Client: The target is a cysteine protease.

Its sequence: MVLMLRPRSGPGQWVSSETYRLTPAVPVEEFTDGFGNLCQRLVAPVGRFDVSTSADVLVSPSAPPPASAPFVEVPDLPDEALGYLLPSRYCESDRMGDLAQTIVAGAEPGMGQVSAITEWVRERVRYVPGSSGYPVSALEAVDRGEGVCRDLAQVSIALCRALCIPARLVVGYLHELTPMDVHAWLEAYVGGRWHAFDPSTRSSAPRVTIANGRDATDVALYNQFGPPLLPCAMGVGVEKLDDSP

The starting minibinder: SRLREILPDVEFLRVTFRRLGRDPDPDDDDDAAEFPGQKDLAGLYEFLAAQSEETGLSDEEFDAAFDELYRAR

Consultant: Every structure and binding outcome here is a computed prediction, not a measurement.

Client: What's the binding outcome of the binder edits R4->W and D25->F?

Consultant: No meaningful predicted shift. W4 trades a glancing contact with target L241 for packing on S244, and F25 settles against target T23 and R48. Binder D28 loses its salt bridge to R48, perhaps offsetting that. The start remains the running best.

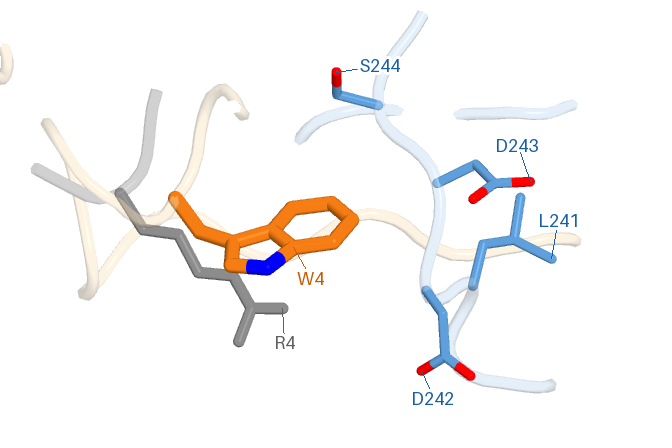
R4->W near target L241 and S244, with the old side chain gray, the new one orange and target residues blue. The close-ups each come from a single predicted structure, whose polar contacts are dashed; the description keeps to bonds found in a majority of the models.

Client: Consider L13->M with F17->I. Do they raise, lower, or preserve binding?

Consultant: They preserve it, as modelled. Both sit in the binder's first strand and keep their backbone bonds to target V57 and T53. M13 adds target H175, while I17 exchanges target L5 and V236 for Y173. These hydrophobic replacements seem tolerated, but aren't kept.

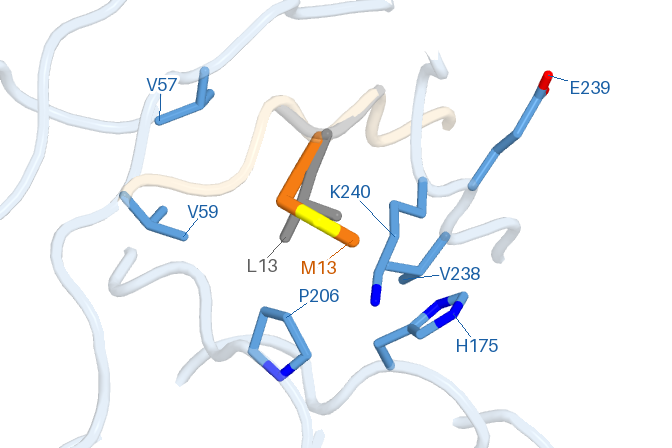
L13->M among target V57, V59, H175 and P206.

Client: Could Q38->I cost the binder some of its grip?

Consultant: Yes, the predicted grip loosens. This loop glutamine hydrogen-bonds to target E18 and the backbone of P7 and S9. Isoleucine's side chain cannot make those bonds and only grazes target S16, which likely explains the loss.

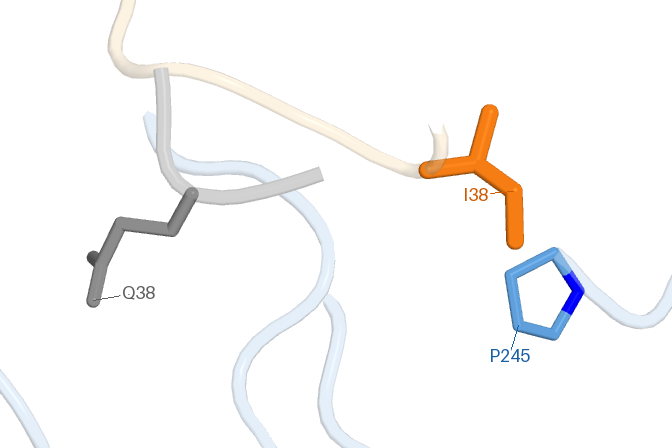
Q38->I with target P245, the old binder overlaid on the new pose.

Client: What comes of L13->F with R18->L?

Consultant: A predicted reduction. F13 reaches target H175 but loses V208, and L18 adds target S52. Both keep their backbone bonds. The rigid ring may fit less well than leucine or methionine, though either edit could be responsible.

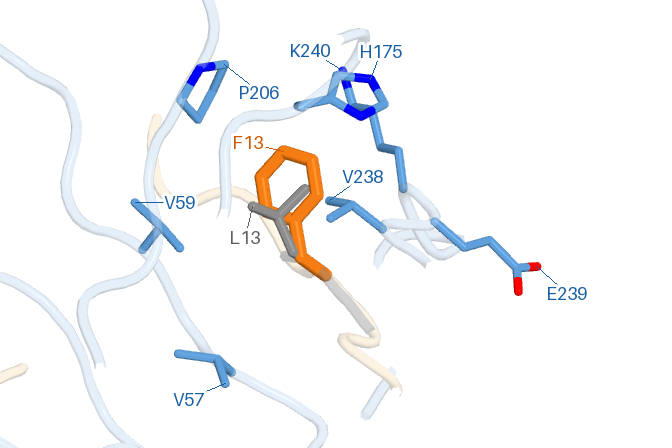
L13->F among target V57, V59, H175 and P206.

Client: Take S1->K with V15->Y. Is binding raised, lowered, or preserved?

Consultant: Lowered sharply, in the prediction. S1 originally hydrogen-bonds to target S244, and V15 nestles among target A55, Y173, V208 and V238. Tyrosine may overfill that space, but the variant cannot be placed reliably, and neither edit is isolated.

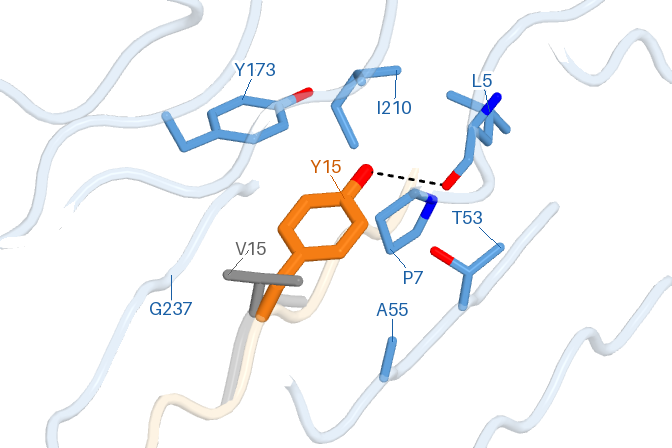
V15->Y near target T53, A55 and Y173.

Client: Could R18->Y with F35->Y weaken the hold?

Consultant: No, the modelled hold tightens, making this the running best. Y18 keeps its backbone bond to target G235 and adds packing along A233 to G235. In the second strand, Y35 gives up target R6, V28, E30 and Q40, packs against Y20 and L22, and pairs its backbone with Y20. Binder A33 moves its pairing from target Y20 to L22. Either the added packing or this shifted strand alignment could be helping.

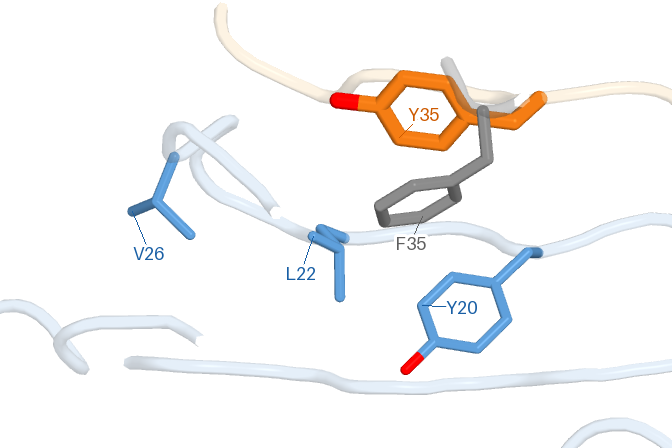
F35->Y beside target Y20, L22 and V26, the old binder overlaid on the new pose.

Client: What's the outcome of A33->I?

Consultant: A reduction in predicted binding. A33 pairs with target L22 and touches A25, whereas I33 pairs with target Y20 and touches V28. Binder D31 also loses its backbone bond to target A25. The strand slips back to its earlier alignment, plausibly causing the loss.

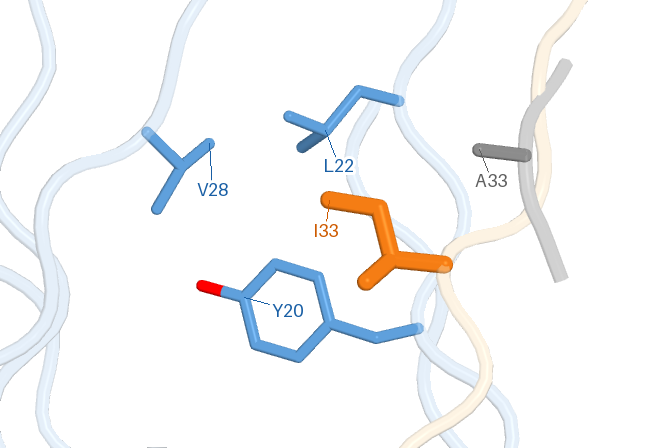
A33->I beside target Y20, L22 and V28, the old binder overlaid on the new pose.

Client: Consider R14->Y. Does it raise, lower, or preserve binding?

Consultant: It lowers predicted binding greatly. In the first strand, R14 forms a salt bridge with target D56, pairs with E239 and rests on L241. Tyrosine has no positive charge to offer D56. That is a likely cause, though no dependable pose emerges.

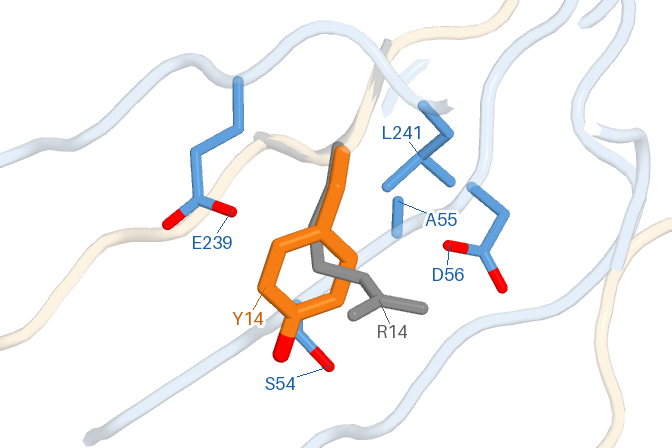
R14->Y near target D56, E239 and L241.

Client: Could L20->F with A33->I cost some grip?

Consultant: Yes, the computed grip loosens. F20 retains leucine's contacts with target D50 and A233 and adds S52. I33 again pairs with target Y20 instead of L22, so the slipped strand is the stronger suspect.

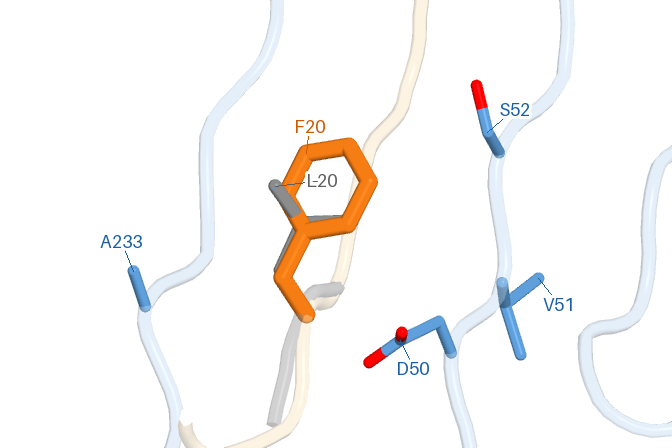
L20->F beside target D50, S52 and A233.

Client: What does R19->E do to binding?

Consultant: It brings a large predicted reduction. R19 hydrogen-bonds to target Y222 and the F49 backbone, and lies against C232 and M234. Glutamate keeps only the backbone pairing with target V51. A shorter, negative side chain probably suits this largely nonpolar site poorly.

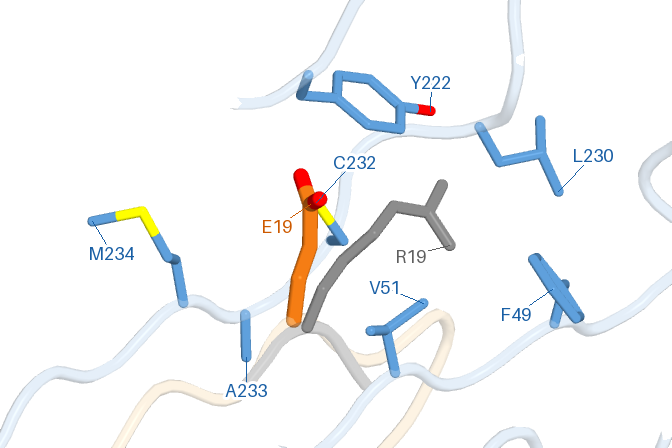
R19->E among target F49, V51, Y222 and M234.

Client: Take E11->P with P24->F. Does binding rise, fall, or hold?

Consultant: It rises in the prediction, and this becomes the running best. Binder P11 gives up a salt bridge with target K240, keeps the backbone bond to V59, and adds packing on V59 and P61. Proline may also steady the entry to the first strand. Binder F24 only brushes target R48 and D50, much as its predecessor brushes R48, but the credit cannot be separated.

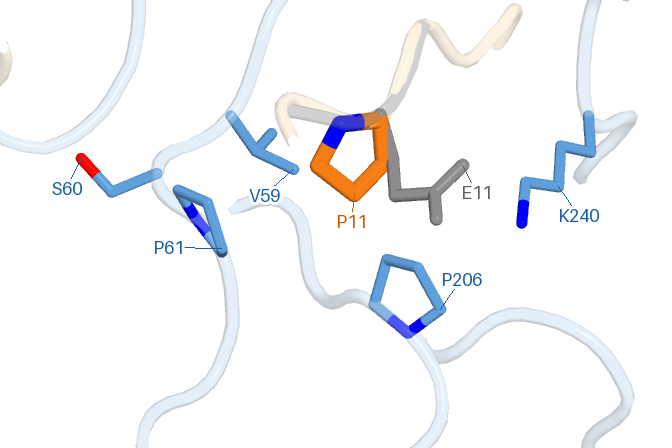
E11->P near target V59, P61, P206 and K240.

Client: Could G37->S with L69->W loosen the grip?

Consultant: Yes, the predicted grip loosens severely. Loop residue G37 lightly touches target R6 and E18, while L69, in the third helix, fits against target W14, L58 and P245. Tryptophan might crowd that patch, or serine might restrict the loop. The variant's placement is too uncertain to tell.

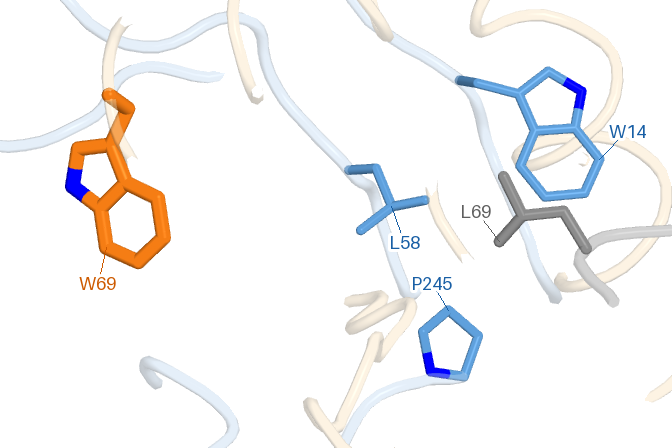
L69->W against target W14, L58 and P245, the variant overlaid on the earlier design's pose.

Client: What's the binding outcome of F12->Y?

Consultant: A large computed reduction. Tyrosine keeps the ring's contacts, including target L58, L241 and P245, and adds a hydrogen bond to S16. A few contacts elsewhere change, but they hardly explain the drop. Burying a hydroxyl may cost more than its bond repays.

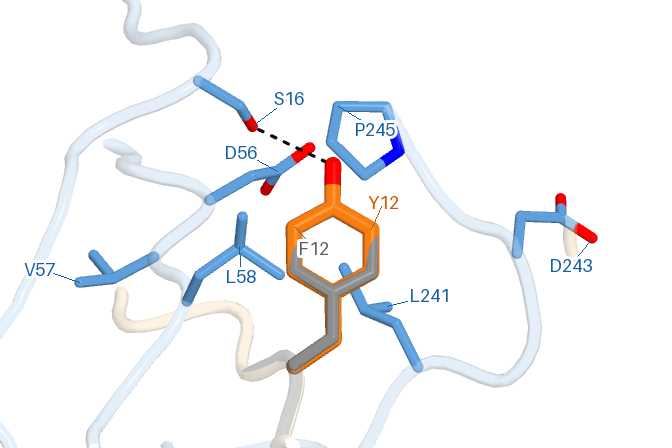
F12->Y among target S16, L58, L241 and P245.

Client: Consider E54->R. Does it raise, lower, or preserve binding?

Consultant: It raises predicted binding, giving a new running best. This second-helix position exchanges a salt bridge with target R193 for packing on P61. Binder R19 also gains target L229, and binder A32 gains target R21. Arginine's long chain can lie against a proline ring, and the added packing may outweigh the lost charge pair.

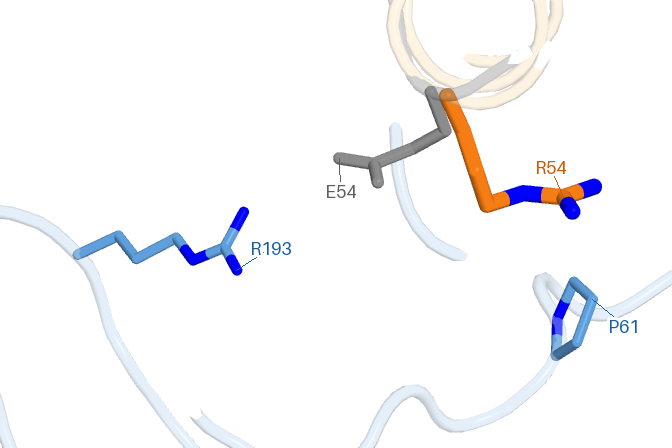
E54->R with target P61 and R193.

Client: Could T16->E with F17->Q cost some grip?

Consultant: No, the modelled grip stays about as before. E16 keeps its backbone pairing with target G237 but loses threonine's extra hydrogen bond. Q17 swaps packing on target V51 and M234 for hydrogen bonds to T53 and Y222, while binder R19 loses its bonds to target F49 and Y222. The trades appear to balance, and neither edit is kept.

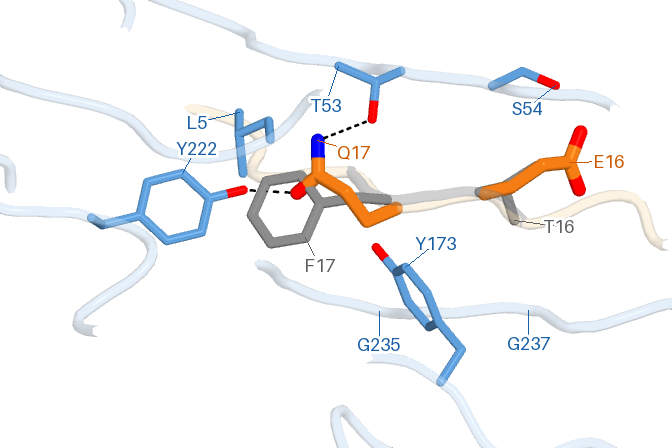
T16->E and F17->Q near target T53, S54, Y222 and G237.

Client: What results from R19->I with A33->I?

Consultant: No meaningful predicted shift, so the running best stands. I19 loses arginine's side-chain hydrogen bonds but packs against target P231 and M234, suggesting that nonpolar contact can serve where glutamate cannot. I33 stays paired with target L22 this time, so its earlier penalty may reflect the slipped strand more than size itself.

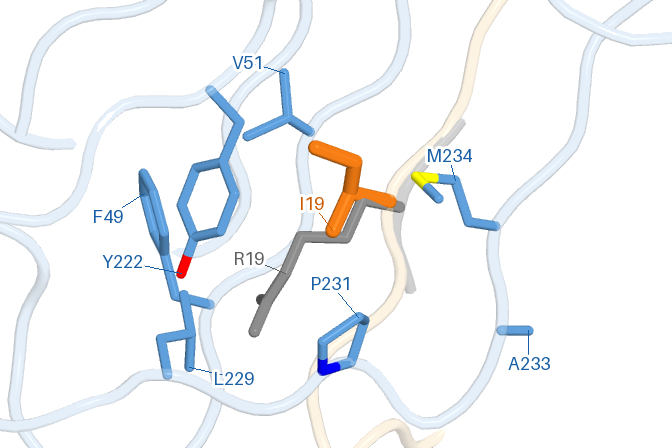
R19->I among target V51, Y222, P231 and M234.

Client: Take G37->S alone. Is binding raised, lowered, or preserved?

Consultant: Preserved, by the prediction, and the edit isn't kept. Serine turns a faint contact with target E18 into a hydrogen bond, without evident benefit. This points to L69->W as the cause of the earlier pair's drop, although the running best has since changed.

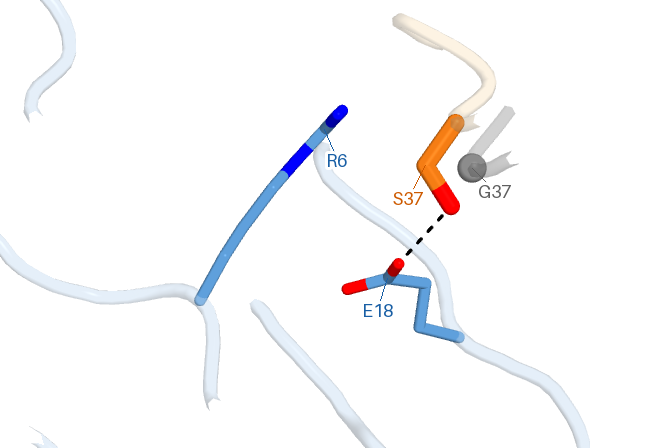
G37->S beside target R6 and E18.

Client: Which design is best overall?

Consultant: The one carrying E11->P, R18->Y, P24->F, F35->Y and E54->R. Its predicted binding is far better than the start's, and its interface is confidently modelled.

Its sequence: SRLREILPDVPFLRVTFYRLGRDFDPDDDDDAAEYPGQKDLAGLYEFLAAQSERTGLSDEEFDAAFDELYRAR

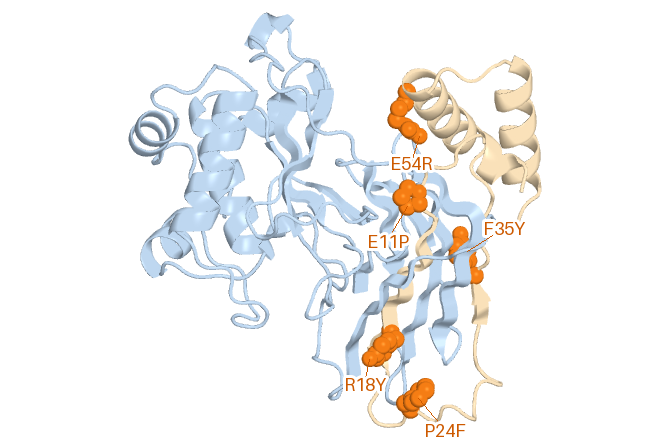
The final complex, target pale blue and binder pale orange, with side chains that differ from the start as orange spheres.

Client: What does this target want from a binder?

Consultant: The predictions favor a long strand, binder residues 12 to 20, pairing its backbone with target strands on both sides. Along it they favor phenylalanine at 12, a flexible hydrophobic residue at 13, arginine at 14 facing target D56, and probably a compact side chain at 15. Position 17 appears more tolerant, and 19 accepts arginine or isoleucine.

They also favor a second strand pairing binder 33 with target L22 and binder 35 with target Y20, tyrosines at 18 and 35 together, proline at 11 with phenylalanine at 24, and arginine at 54. Binder L44, F47 and L69 supply hydrophobic cover for target W14.

They argue against tyrosine at 12 or 14, glutamate at 19, isoleucine at 38, edits that slip the second strand back, and probably bulky rings at 15 or 69. An added hydrogen bond alone is no assurance of better predicted binding.